An asparagine in a loop, able to hydrogen bond through both side chain and backbone, stands out among the methionines, serines and glycines of our site. The target is a DUF2190 domain-containing protein from Actinomycetes, and the binder is a helical minibinder of 87 residues.

Target: MFRNIVGVENGRQIVVMDSMSQIERSDRDRIVVAASNGGQESGRMAIGTGCALAVLNDAGIGKDNAGIIGIVRMGDAGLAGVAVSHDSAEISNGMDMWHNGTVSYVNEPAASAGIRVGDNVRTCVSAFAVCFPVGPMSASESSS

Starting binder: MTLKEVFEDFFEEFIEDYDEDDVKEITKFDLLDLFIGFGLKNGYKEIVEELIYSEREFYDYLDDYSDSYEDIYDKFEEYFDEFEERR

Backbone model:
Amino acid sequence: MFRNIVGVENGRQIVVMDSMSQIERSDRDRIVVAASNGGQESGRMAIGTGCALAVLNDAGIGKDNAGIIGIVRMGDAGLAGVAVSHDSAEISNGMDMWHNGTVSYVNEPAASAGIRVGDNVRTCVSAFAVCFPVGPMSASESSS
Amino acid sequence: MTLKEVFEDFFEEFIEDYDEDDVKEITKFDLLDLFIGFGLKNGYKEIVEELIYSEREFYDYLDDYSDSYEDIYDKFEEYFDEFEERR
Repeated sequence: MFRNIVGVENGRQIVVMDSMSQIERSDRDRIVVAASNGGQESGRMAIGTGCALAVLNDAGIGKDNAGIIGIVRMGDAGLAGVAVSHDSAEISNGMDMWHNGTVSYVNEPAASAGIRVGDNVRTCVSAFAVCFPVGPMSASESSS
Repeated sequence: MTLKEVFEDFFEEFIEDYDEDDVKEITKFDLLDLFIGFGLKNGYKEIVEELIYSEREFYDYLDDYSDSYEDIYDKFEEYFDEFEERR
């Protein structure tokens, strides 16, 4: 399965992965783009790792918002999360999500960073990184 | 097509992509995610909705890891028998 750091924006590393199961403790404070459904387990992994933002697949959303419920729970924990439309990107293909994903759901922390439904993933990531940059010493900018 | 029939098609693709050593390294999360992805890619929307809606039941039923192709197949078959009958 594919996993790679694809860039750094305003000091914030961006990691793309084919599956959310590939998330590592080193992804703390990173932007995670993972081509997995946004259900309960994906949300649990994001919260447990403490990534800065997770981008997941809405998997068609489904009954009772099952395809995004993990992203809702991330929001309850203060973690920024978004889903891309299942029509815009394939599950298990992280680079497809990175290149072609279109945001279909945004939780409150992500909305506070200026991310909106309809954004492409690149726009979403850039808006977040502008709102929450990481300098050479990541704590110095947050201490104002 | 039934959930089991869609799984049969998924499983044929899965064994082409993953050998028996790979099987031991993938998790039940990966299995569900791959199955959901297969369903979305091939237009089985109702199957995908069922899988995601039942995510917790699925994870509670399966072991974190599997020993073989047969182990995966048998666990999914048990899952379909147990939970489809209740639906």

Every structure and binding effect here is a computational prediction, not a measurement. That asparagine, target N37, lies where the binder's helices 3 and 4 meet the target. All mutations are in the binder, and each mutant is compared with the parent sequence, the best design so far.

## Y79F

Should Y79F bind worse than the parent sequence? No, it is predicted to bind better, and we keep it. Neither ring at this helix 5 position holds a target contact, so the effect is presumably indirect. Elsewhere, binder K45 and E55 gain packing against target H86 and Q40 respectively, while binder I36 leaves target I91.

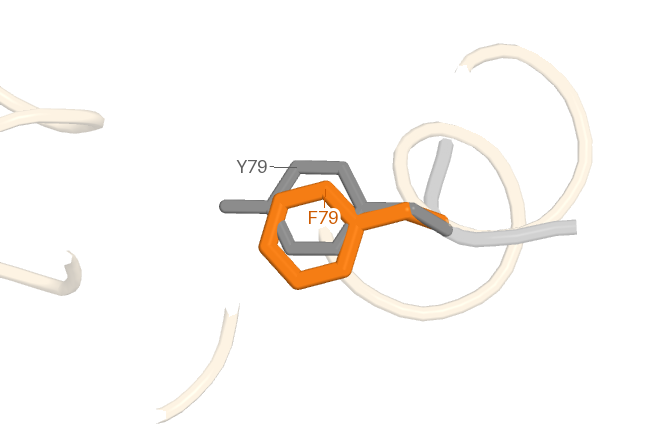
Y79F, with the old side chain gray and the new orange; target residues, blue in close-ups, are too distant to appear. These views use one predicted model apiece and draw its polar contacts as dashes; a bond that most other predictions lack is treated as absent in the text.

## D30N and E50V

Is D30N with E50V harmful or helpful? Harmful, by prediction. On helix 3, binder D30 hydrogen bonds to target S19 and S21; asparagine loses these bonds and only rests against target M1. The serine hydroxyls probably prefer a charged acceptor, though E50V, off the interface, may contribute.

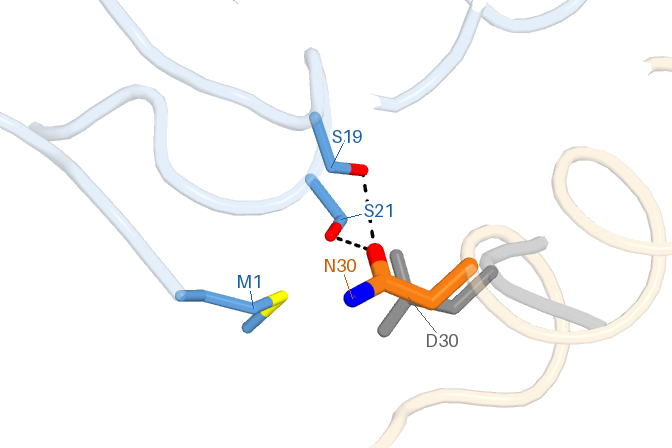
D30N beside target M1, S19 and S21.

## I52S and Y59S

Does the I52S, Y59S mutant bind more tightly or more loosely? More loosely, the prediction says. On helix 4, binder I52 covers target A66 and binder Y59 lies against target E41. The serines hardly reach either, suggesting that these positions need bulk.

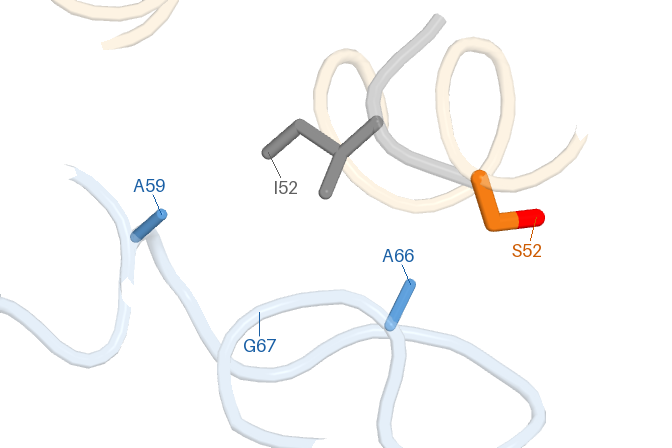
I52S beside target A59, A66 and G67.

## F29I, I52R, Y53F and E55Y

Should we expect weaker binding from F29I, I52R, Y53F and E55Y together? Yes, and the modelled pose is different. Binder F29, on helix 3, fills a patch formed by target M20, S21, S36, E41 and M45; isoleucine instead lands on target N37, A59 and A66. Binder R52 and Y55 find hydrogen bonds to target S92 and N37, apparently too little compensation.

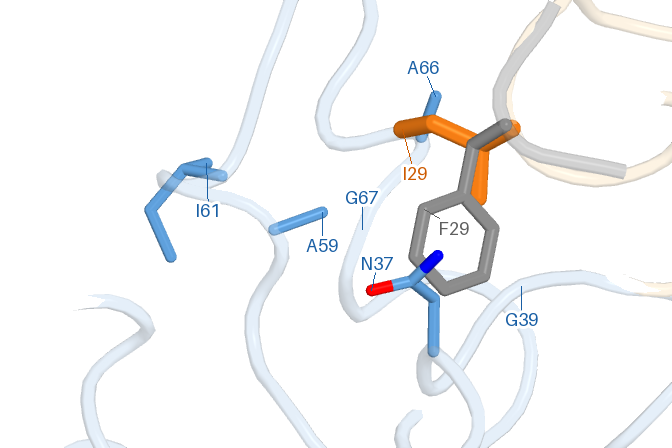
F29I, with the old binder laid onto the new pose, near target N37, A59 and A66.

## D33E, L34K, E50M and E55R

Do D33E, L34K, E50M and E55R help or harm the complex? They harm predicted binding greatly. Lengthening binder D33 preserves its hydrogen bonds to target N37 but loses the one to S36. Arginine at binder position 55 gives up glutamate's bond to the target Q40 backbone. Either loss could matter, as could the new charge at binder position 34.

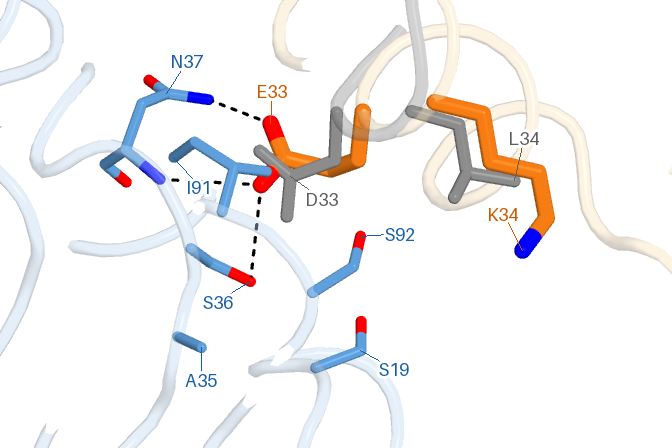
D33E and L34K near target S36, N37, I91 and S92.

## V6K

Does V6K tighten or loosen binding? Neither; it is expected to bind about as well, and the parent sequence stays. This helix 1 position makes no lasting target contact as valine or lysine.

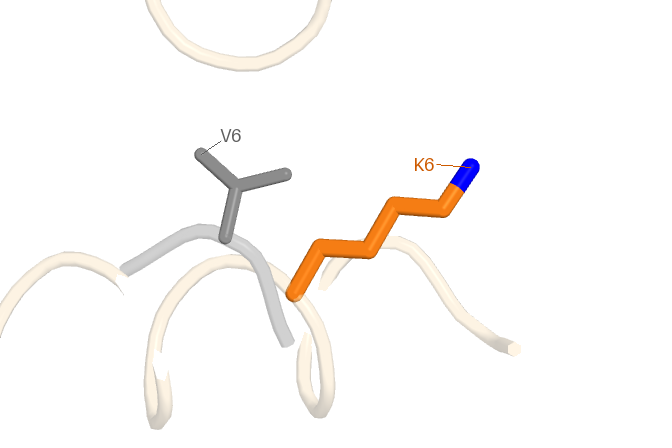
V6K, with the old binder laid onto the new pose and no target residue in range.

## T27I

Should T27I bind worse than the parent sequence? Yes, far worse in the model. Threonine and isoleucine in this binder loop both merely graze target S21, which explains little. Farther away, binder E55 loses its hold on target G39 and Q40, a possible indirect cost.

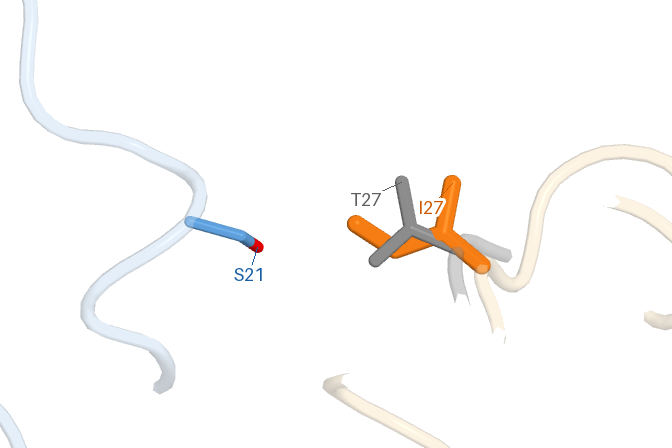
T27I beside target S21.

## F29V, E49K, R56M and Y59F

Are F29V, E49K, R56M and Y59F helpful or harmful? Very harmful to computed binding. Valine keeps target S21 and M45 but misses M20, S36 and E41, which the ring reaches. Binder K49 and F59 retain their predecessors' contacts and M56 gains target Q40, so the underfilled patch is the likeliest cause.

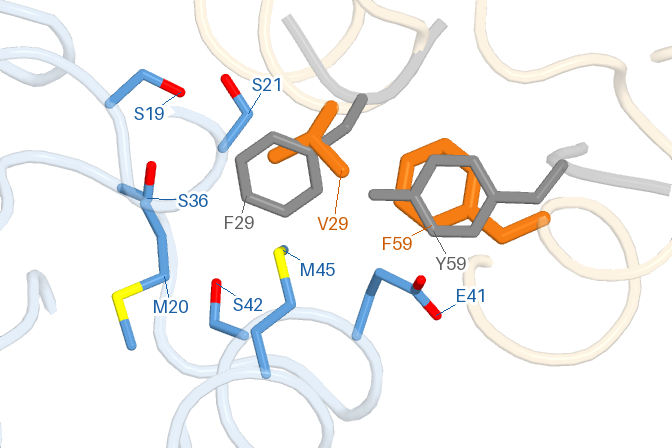
F29V and Y59F near target M20, S21, S36, E41 and M45.

## L34K and E49F

Do L34K and E49F make for a tighter or a looser complex? A much looser one, as modelled. Binder F49 adds contact with target G60, but binder E55 shifts its packing from target G39 and Q40 to E41. Position 34 only brushes target S92 either way; lysine might disturb the binder's own packing, but the contacts leave the cause open.

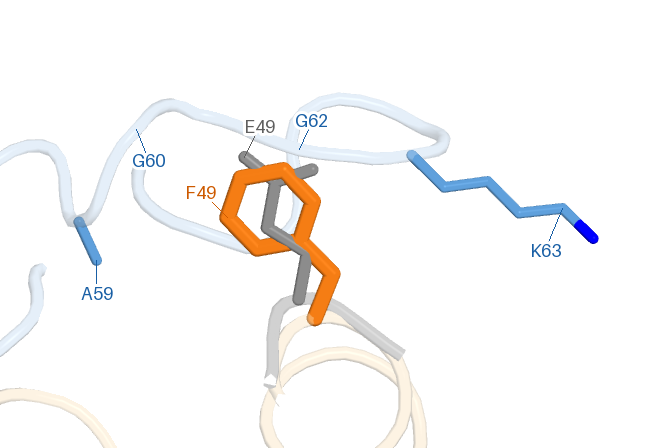
E49F beside target A59, G60, G62 and K63.

## V6K, E50F, E78D and F80L

Would V6K, E50F, E78D and F80L weaken binding? No, they are predicted to strengthen it, and all join the parent sequence. None contacts the target steadily, though binder I36 regains target I91 and binder I52 reaches target G67. V6K alone is neutral, and we cannot assign the gain to any one mutation.

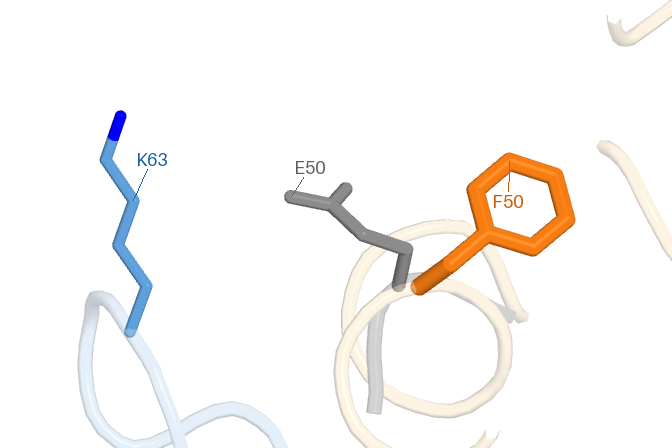
E50F near target K63.

## K4R, V23I, I26Y and E55Q

Is the combination K4R, V23I, I26Y and E55Q harmful or helpful? The prediction is that it harms. Only position 55 touches the target: glutamine keeps the bond to the target E41 backbone and adds one to N37, but releases G39 and Q40. Backbone amides may favor a carboxylate. Binder K41 also loses its salt bridge to target E90.

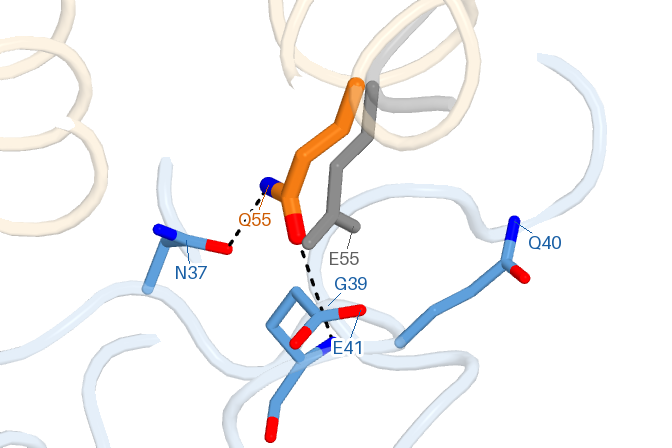
E55Q among target N37, G39, Q40 and E41.

## F29L, I52Y, E55D and R56Y

With F29L, I52Y, E55D and R56Y, is binding tighter or looser? It is predicted to be far looser. Leucine keeps target M20, S21 and M45 but loses S36 and E41. Binder Y52 scarcely meets the target, and D55 and Y56 lose the hydrogen bonds made at their positions. Aspartate keeps the charge, so reach may matter too.

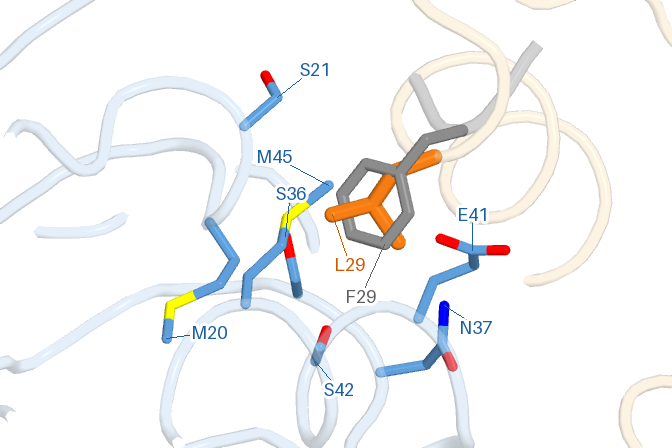
F29L near target M20, S21, S36, E41 and M45.

## T27I and S54V

Should T27I paired with S54V bind worse? No, predicted binding improves, and both are carried forward. Neither holds a target contact, but binder E55 gains a hydrogen bond to target N37, and the backbone of binder R56 gains one to target Q40. Recall that T27I alone is very harmful in an earlier parent sequence: S54V or the intervening mutations may account for the reversal.

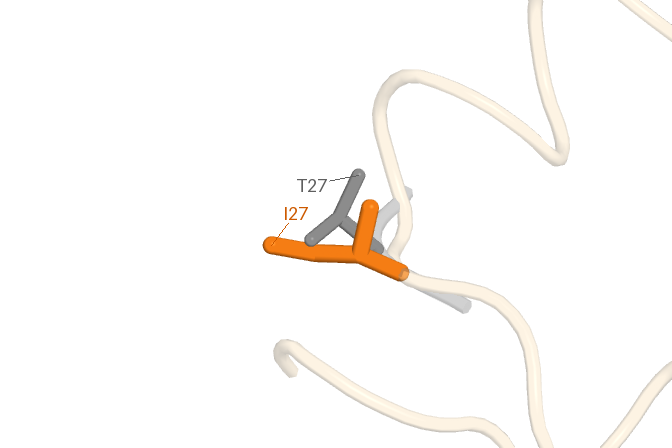
T27I, with no target residue near enough to draw.

## F29Q and R56D

Do F29Q and R56D harm or help? They do great harm in the model. Glutamine hydrogen bonds to target E41 but abandons M20, S21 and S36. Binder D56 forms a salt bridge with target R44 yet sits near the like charge of target E41. Lost packing and repulsion plausibly outweigh the new bonds.

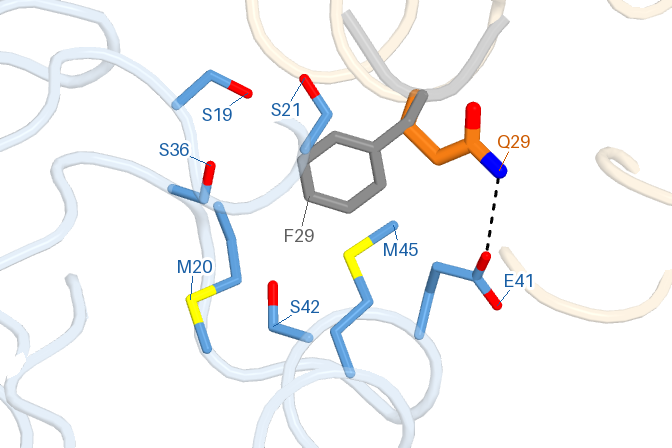
F29Q near target M20, S21, S36, E41 and M45.

## F29I, E49D, I52R and E55Y

Does a mutant with F29I, E49D, I52R and E55Y hold on more tightly or more loosely? Much more loosely, by computation. The pose shifts, and isoleucine retains only target E41 from the ring's patch. Binder R52 and Y55 bond to the target backbone at A59 and S42, but binder I36 loses target N37 and I91, suggesting that helix 3 sits less snugly.

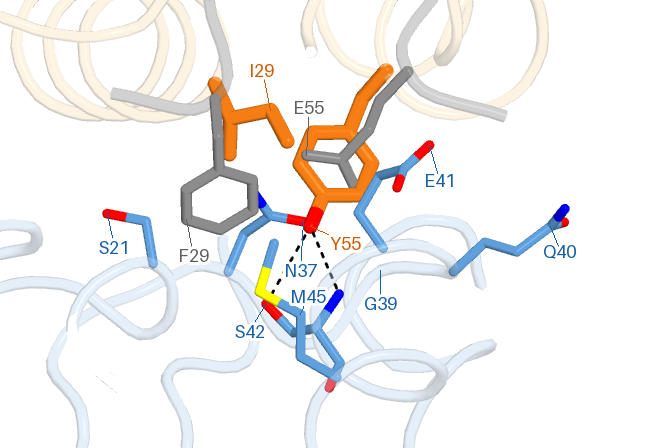
F29I and E55Y near target N37, G39, E41, S42 and M45.

## D33Y, E49F, I52L and Y59T

Should D33Y, E49F, I52L and Y59T bind worse than the parent sequence? Yes, predicted binding is far worse. No reliable pose emerges, so we cannot read new contacts. A bulky ring may disrupt the bonds from binder D33 to target S36 and N37, but that is conjecture.

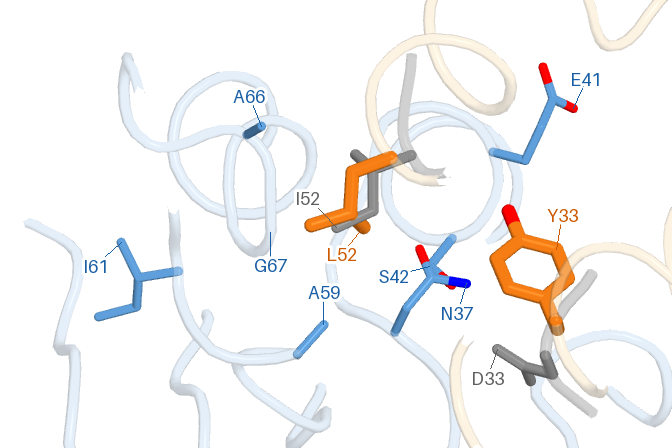
D33Y and I52L, laid onto the earlier design's pose, near target N37, E41, A59 and A66.

## What does this target want?

The best design carries V6K, T27I, E50F, S54V, E78D, Y79F and F80L, and is predicted to bind far better than the start.

Final binder: MTLKEKFEDFFEEFIEDYDEDDVKEIIKFDLLDLFIGFGLKNGYKEIVEFLIYVEREFYDYLDDYSDSYEDIYDKFEDFLDEFEERR

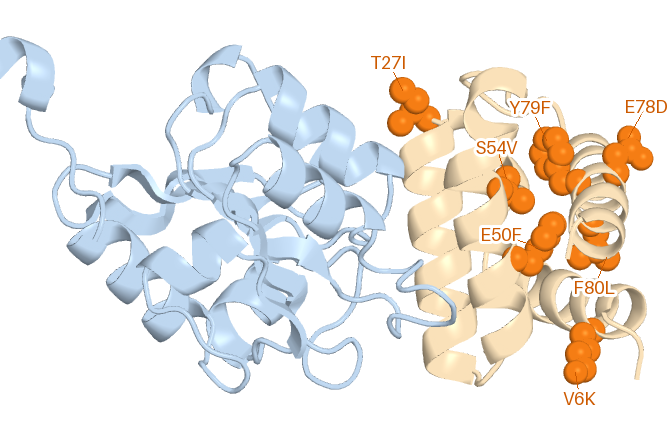
The final complex, with the target pale blue, the binder pale orange and side chains that differ from the start as orange spheres.

None of the retained mutations contacts the target steadily, so the predictions favor preserving the interface side chains while varying their surroundings.

On binder helix 3, they favor the aromatic F29 across target M20 and M45, and short carboxylates at D30 and D33 for the target's serines and N37. Binder I36 and L40 add hydrophobic packing and K41 pairs with target E90, though no mutant tests them.

On helix 4, they favor aliphatic I52 against target A66, glutamate at position 55 near target N37 and E41, the long R56 at target Q40, and the ring of Y59 against target E41. Because these preferences come from combined mutations, each is an inference. The predictions discourage smaller or polar replacements for F29, other side chains in place of D30, D33 or E55, lysine at position 34, and shrinking positions 52 and 59 together.